Researcher: The target is a cytoplasmic protein from the Bacteroidota/Chlorobiota group: MDKQILIDLVTKRMPFGKYKGKLLCDIPEHYLVWMHGQGFPEGKLGMWLHTLYEIRLNGLEDILRELRRNY

The starting nanobody, numbered sequentially, is: QVQLVESGGGLVQPGGSLRLSCAASGFTSPIFLLATLGWFRQAPGQGLEAVAAIQDVLDSIYYADSVKGRFTISRDNSKNTLYLQMNSLRAEDTAVYYCAASNGTDLTNASYYKYWGQGTLVTVSS

Structure prediction before any mutation:
């Protein structure tokens, strides 16, 4: 995993849907679980959301929260 | 399930060197990069002491004052392996050394470390 992907999670915003405009790292877990079941979008957005899903699944949100404080 | 396995311990004379390894398994490869990884030690009859720790994402490294300049923590993410290079060993470095991993950001508090190895014995003696 490239560290830039993690920086993107705390700086980029959802471009469409129910959570349009929300920072990716702030998207609720239940929505990520739903997207996992439906299939993540193609491209960078899908890669970002899948990474965020894995981070939440493994209980690593505190590291993302601390990283966000630098941006 | 996450497993940590230490190796590289042994008997060494004062002034000598050892390199400890900690093989991690059960992490998905991308997630290992995010973990806070540390080395702790416990000498006979003593409490547990944080020796060195690393959090690459946050660019943080800790060394205990007693080992600064002598020990170097490093990691190889392609092998999911944590290392401790121990140089200029002293009798007081004699301990069981544990590899540990945390999902949090604290480097030194053992109670925040969720996953622990079984330990490897380092004995520094004439």
């Amino acid at each position: 995993m490239d560290k830039q992907i993690l920086i993107d999670l705390v700086t980029k915003r959802m471009p469409f849907g129910k959570y349009k405009g929300k920072l990716l790292c702030d998207i609720p877990e239940h929505y990520l679980v739903w997207m996992h079941g439906q299939g993540f979008p193609e491209g960078k957005l899908g890669m970002w959301l899948h990474t965020l899903y894995e981070i939440r699944l493994n209980g690593l949100e505190d590291i993302l929260r601390e990283l966000r404080r630098n941006y | 399930q996450v497993q940590l396995v230490e190796s590289g311990g042994g008997l060494v004379q004062p002034g000598g060197s050892l390199r400890l390894s900690c093989a991690a398994s059960g992490f998905t490869s991308p997630i290992f990069l995010l973990a806070t990884l540390g080395w702790f030690r416990q000498a006979p009859g003593q409490g547990l002491e944080a020796v060195a720790a690393i959090q690459d994402v946050l660019d943080s490294i800790y060394y205990a004052d007693s080992v600064k300049g002598r020990f170097t923590i490093s990691r190889d993410n392609s092998k999911n392996t944590l290392y401790l290079q121990m140089n200029s060993l002293r009798a007081e470095d004699t301990a069981v050394y544990y590899c540990a991993a945390s999902n949090g950001t604290d480097l030194t508090n053992a109670s925040y470390y969720k996953y622990w190895g079984q330990g490897t014995l380092v004995t520094v003696s004439s």

Modeller: All structures and effects on binding here are computed, not measured.

Researcher: Before I order the binder mutations Ala35 to Lys and Asp56 to Glu together, do they hurt binding?

Modeller: No, they are predicted to help, and this design becomes the parent. In CDR1, Lys35 grazes target Leu60, where alanine had no stable contact. In CDR2, Glu56 only brushes target Lys3, as aspartate did. These faint contacts don't explain the gain, and neither mutation can take sole credit.

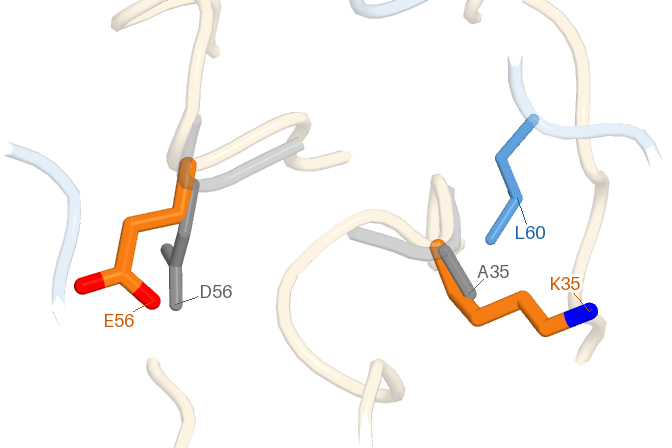
Ala35 to Lys and Asp56 to Glu, with old side chains gray, new ones orange and target Leu60 blue. Here and below, any dashes link polar atoms that lie close in one sampled model; the description keeps to bonds found in a majority of the models.

Researcher: Compare Lys35 to Glu with the parent: which binds more tightly?

Modeller: The parent, by prediction. Either side chain only grazes target Leu60. Binder Asn103 gains a hydrogen bond to target Gly59's backbone, while binder Thr105 loses target Glu66. A negative charge may suit this acidic stretch of the target less well.

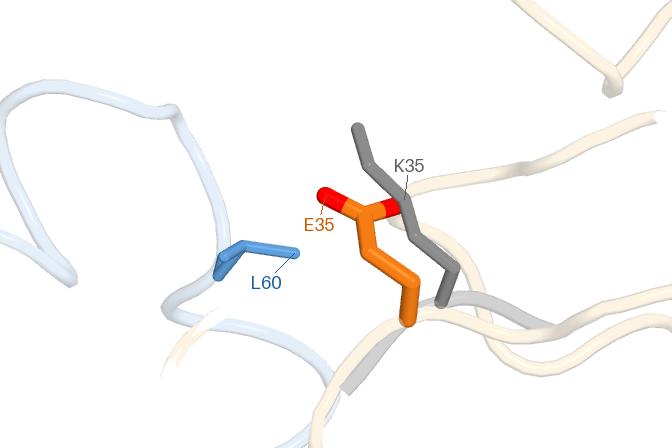
Lys35 to Glu, shown with target Leu60.

Researcher: Does the Val57 to Trp design hold onto the target as well as before?

Modeller: No, its predicted hold is far weaker. This CDR2 valine nestles against target Leu6, Ile63 and Leu67, with a backbone hydrogen bond to Lys3. Tryptophan loses that bond and lies against target Met1, Lys3 and Leu6 instead. Binder Leu34 and Gln55 also lose target Ile63. The ring is probably too large for this hydrophobic spot between helices.

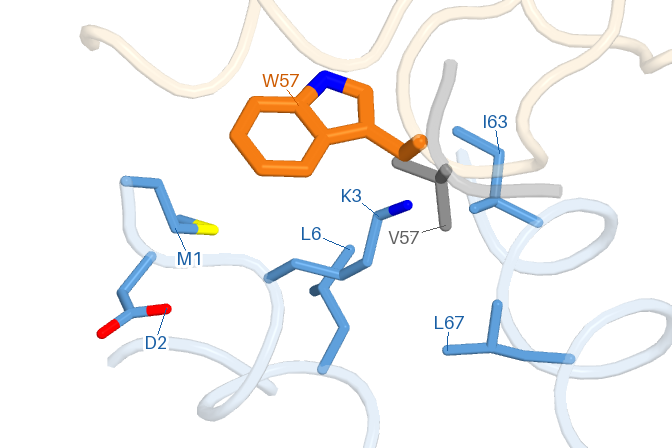
Val57 to Trp, with target Met1, Lys3, Leu6, Ile63 and Leu67.

Researcher: Would Asp59 to Gly hurt binding?

Modeller: Yes, predicted binding suffers. This CDR2 aspartate forms a salt bridge with target Lys3, whereas glycine makes no lasting contact. Losing the charge pair is the likely cost.

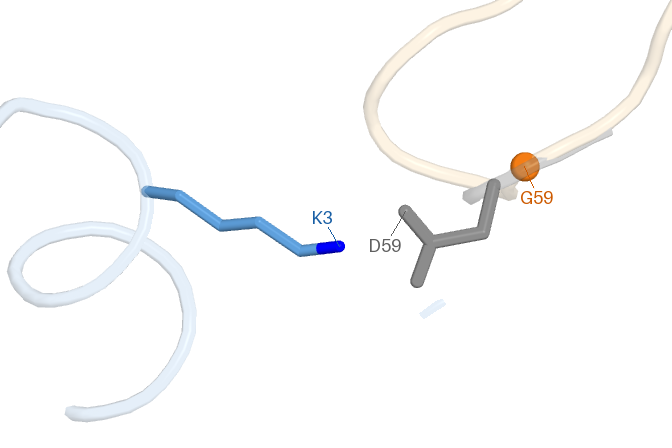
Asp59 to Gly, with target Lys3.

Researcher: Which binds more tightly, Ile31 to Asn or the parent?

Modeller: The parent, by a wide predicted margin. In CDR1, isoleucine rests against target Glu54, Asn58 and Leu60. Asparagine keeps the last two and hydrogen-bonds to Asn58, but loses Glu54. A polar bond seems a poor trade for hydrophobic packing here.

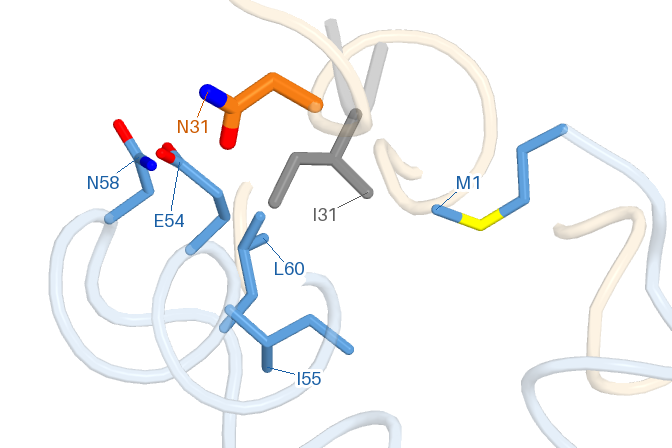
Ile31 to Asn, with target Glu54, Ile55, Asn58 and Leu60.

Researcher: With Asp59 to Gln, does the nanobody hold on just as well?

Modeller: No, it is expected to hold less well. The salt bridge to target Lys3 dwindles to a glancing contact. Binder Ser29 gains a hydrogen bond to target Asp2 and binder Leu33 meets target Lys3, but binder Thr105 loses target Glu66. A neutral amide apparently cannot replace the charge.

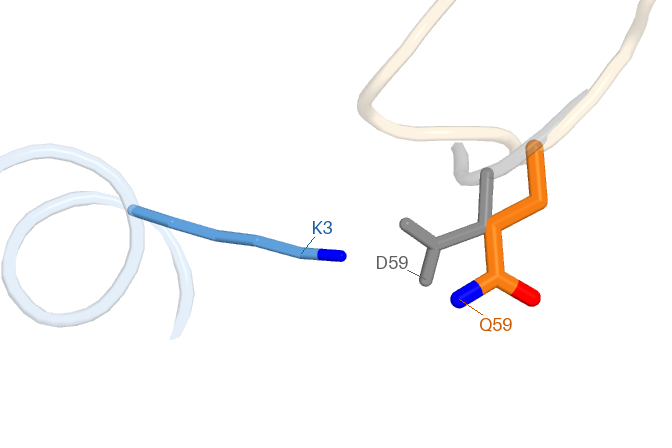
Asp59 to Gln, with target Lys3.

Researcher: Before I order Ile31 to Trp with Gln55 to Val, does the pair hurt binding?

Modeller: Yes, modelled binding suffers badly. In the parent, Ile31 touches target Glu54, Asn58 and Leu60, and CDR2's Gln55 touches target Ile63. The variant cannot be placed reliably on the target, so its contacts offer no explanation, and neither mutation can be singled out.

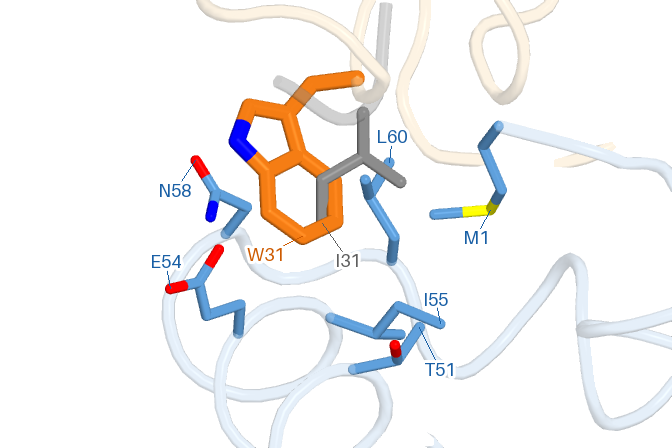
Ile31 to Trp, with target Glu54, Ile55, Asn58 and Leu60.

Researcher: Compare Ser29 to Thr plus Asp59 to Tyr with the parent: which binds better?

Modeller: The predictions favor the parent. Neither residue at CDR1 position 29 makes a stable contact. Tyr59 replaces the salt bridge to target Lys3 with a hydrogen bond, while binder Val57 loses its bond to Lys3 and its packing against target Leu6. This fits a need for negative charge at 59, though the mutations aren't separated.

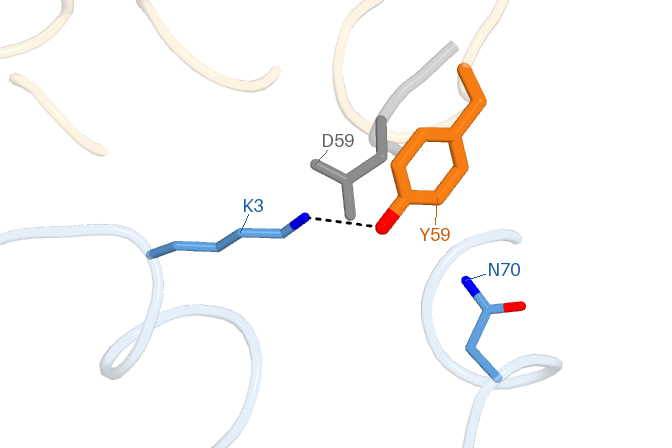
Asp59 to Tyr, with target Lys3 and Asn70.

Researcher: Does Leu33 to Trp hold onto the target as well as before?

Modeller: Yes, and it is predicted to hold even better, so it becomes the parent. The contacts don't explain why: this CDR1 leucine touched target Leu6, tryptophan has no steady partner, and binder Leu34 loses target Ile63.

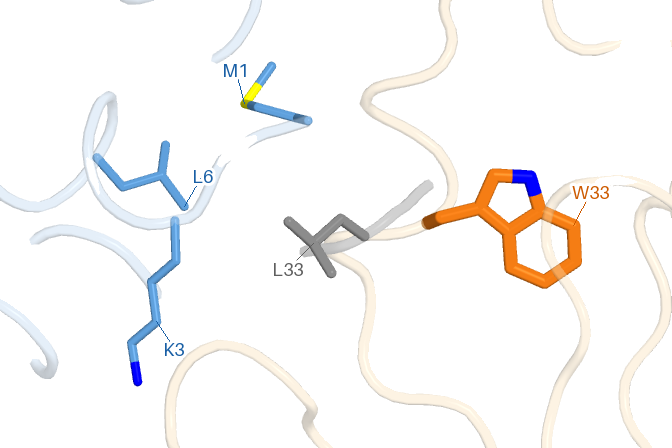
Leu33 to Trp, with target Met1, Lys3 and Leu6.

Researcher: If I order Asn103 to Gln, does binding suffer?

Modeller: Yes, the predicted loss is large. This CDR3 asparagine hydrogen-bonds to target Asn58's backbone and sits against Gly59 and Leu60. Glutamine keeps the bond and Leu60 but loses Gly59. Its extra methylene may spoil a close fit, although the contacts change little for such a drop.

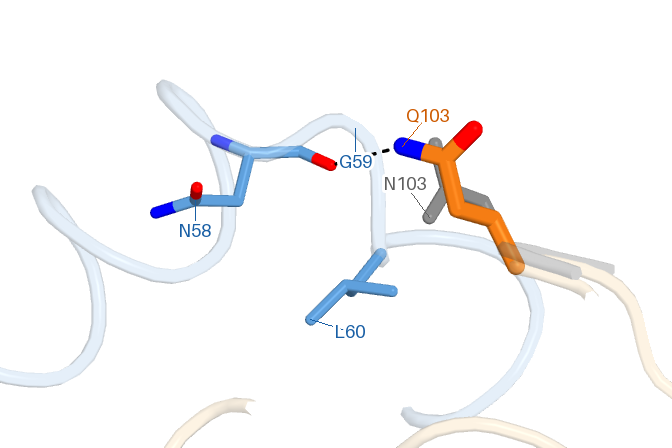
Asn103 to Gln, with target Asn58, Gly59 and Leu60.

Researcher: Which is tighter, the parent or Ser29 to Thr with Asn103 to Thr?

Modeller: The parent is computed to be tighter. Its Ser29 now hydrogen-bonds to target Glu54, a contact Thr29 lacks. Binder Thr103 still meets target Gly59 and Leu60 but drops the bond to Asn58's backbone. Either loss could matter.

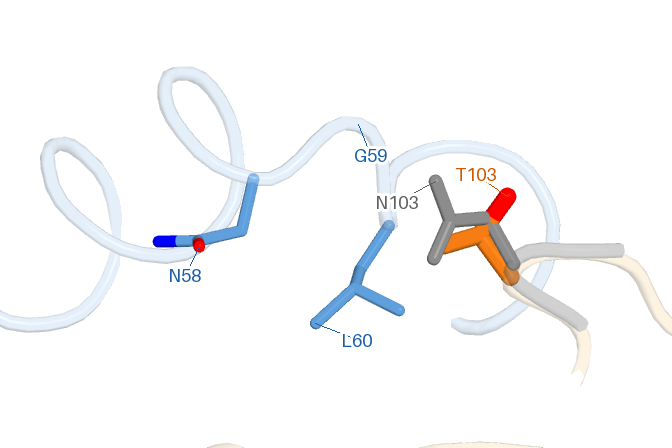
Asn103 to Thr from the paired mutations, with target Asn58, Gly59 and Leu60.

Researcher: Does Asn103 to Thr alone hold on as well as the parent?

Modeller: No, its modelled hold is weaker, even with binder Ser29 intact. Packing against target Gly59 and Leu60 again survives while the bond to Asn58 goes. Threonine's hydroxyl may not reach as far as asparagine's amide.

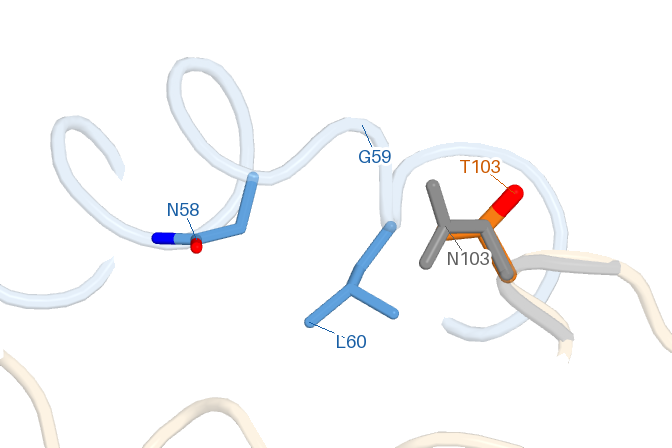
Asn103 to Thr, with target Asn58, Gly59 and Leu60.

Researcher: Would combining Val57 to Trp and Asn103 to Val hurt binding?

Modeller: Yes, predicted binding falls sharply. Trp57 keeps the backbone bond to target Lys3 this time, yet again loses Ile63 and Leu67, which suggests that this packing matters. Val103 has no side-chain donor and merely skims target Gly59, and binder Ile31 loses target Asn58. Both mutations may contribute.

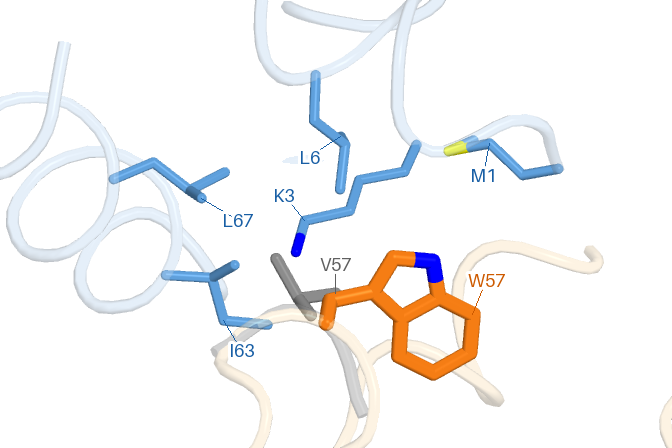
Val57 to Trp, with target Lys3, Leu6, Ile63 and Leu67.

Researcher: Compare Pro30 to Leu with the parent: which binds more tightly?

Modeller: The variant is predicted to, and it becomes the parent. Proline had no lasting contact, whereas leucine reaches from CDR1 to Thr51 and Glu54 on a target helix. Binder Trp33 now also meets target Met1, Asp2 and Lys3, although binder Ile31 loses Met1 and Glu54, and binder Leu34 loses Met1. Leucine adds nonpolar surface, and removing proline's constraint may let the loop settle differently.

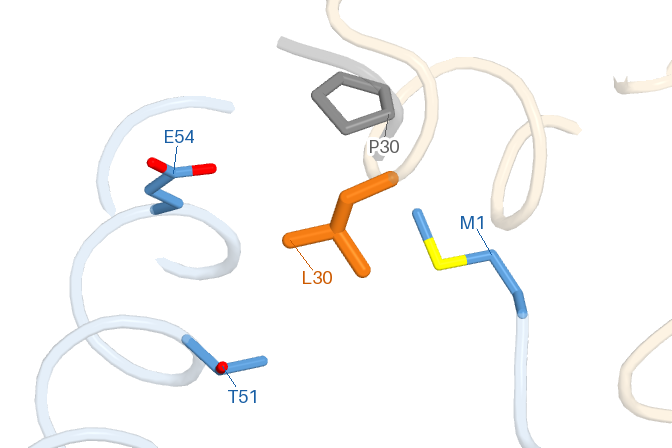
Pro30 to Leu, with target Met1, Thr51 and Glu54.

Researcher: Does Ile31 to Leu with Asp59 to Asn still hold on as well?

Modeller: No, it is expected to hold less well. Leu31 keeps target Asn58 but loses Leu60, and Asn59 only brushes target Lys3, without a salt bridge. Binder Asn103 also loses a bond to target Gly59's backbone. Both mutations preserve size, so altered branching, lost charge or both may be responsible.

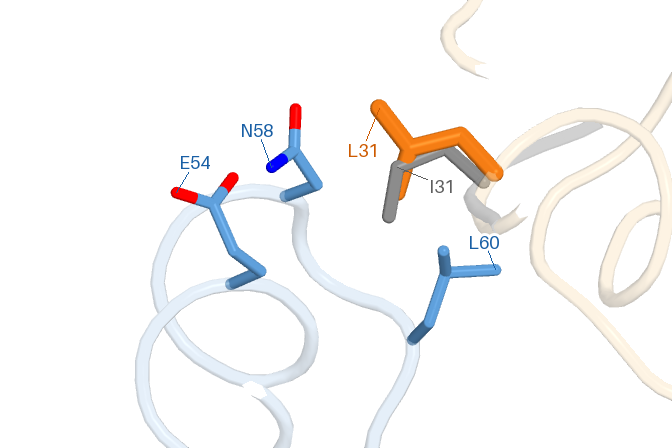
Ile31 to Leu, with target Glu54, Asn58 and Leu60.

Researcher: Before Trp33 to Ser with Asn103 to Lys goes on the order sheet, does it hurt binding?

Modeller: Yes, computed binding is far worse. Tryptophan covered target Met1, Asp2, Lys3 and Leu6, while serine scarcely reaches Met1. Lys103 stays against target Gly59 and Leu60 but loses the bonds to the Asn58 and Gly59 backbones. New packing by binder Ile31 and Thr105 apparently cannot compensate, and the cost can't be assigned to one mutation.

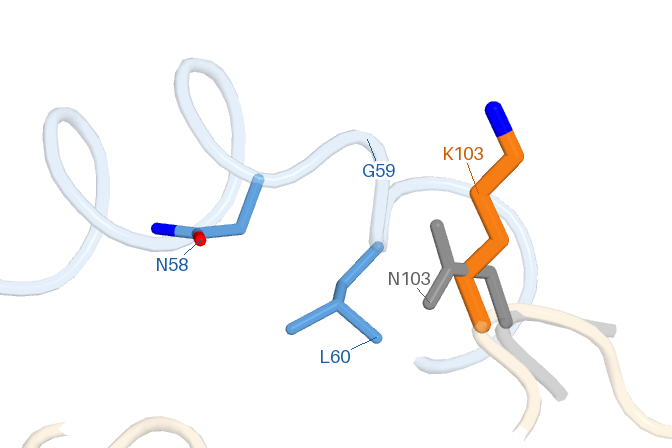
Asn103 to Lys, with target Asn58, Gly59 and Leu60.

Researcher: Which design comes out best overall?

Modeller: The one carrying Pro30 to Leu, Leu33 to Trp, Ala35 to Lys and Asp56 to Glu. It has a confidently modelled interface and is predicted to bind far better than the start: QVQLVESGGGLVQPGGSLRLSCAASGFTSLIFWLKTLGWFRQAPGQGLEAVAAIQEVLDSIYYADSVKGRFTISRDNSKNTLYLQMNSLRAEDTAVYYCAASNGTDLTNASYYKYWGQGTLVTVSS

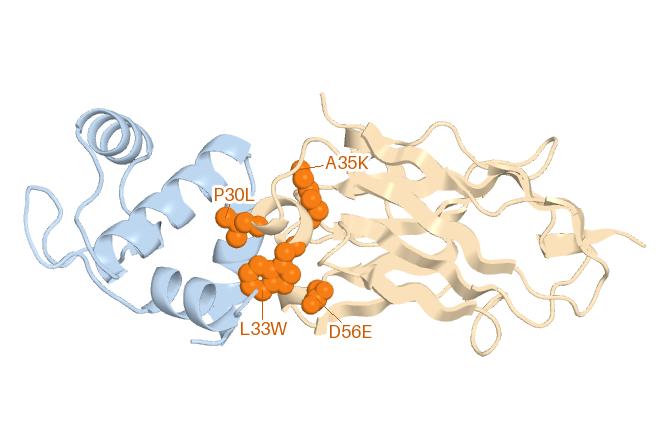
The final complex, with the target pale blue, the binder pale orange and side chains that differ from the start as orange spheres.

Researcher: What does this target want from a binder?

Modeller: The predictions favor close hydrophobic packing flanked by specific polar contacts. In CDR1, that means Leu30 against target Thr51 and Glu54, Ile31 against target Asn58 and Leu60, and a broad Trp33 over the target's N-terminus. In CDR2, they favor compact Val57 among target Leu6, Ile63 and Leu67, and negatively charged Asp59 opposite target Lys3. In CDR3, Asn103 seems to have the reach and the amide to bond to the target backbone at Asn58 and Gly59.

Binder Leu34, Leu58 and Thr105 also line the interface but are never varied, while Lys35 and Glu56 are favored as a pair for unclear reasons. On the binder, the predictions argue against tryptophan at 57, a neutral residue at 59, glutamate at 35, a small polar residue at 31, and replacing Asn103, even with glutamine.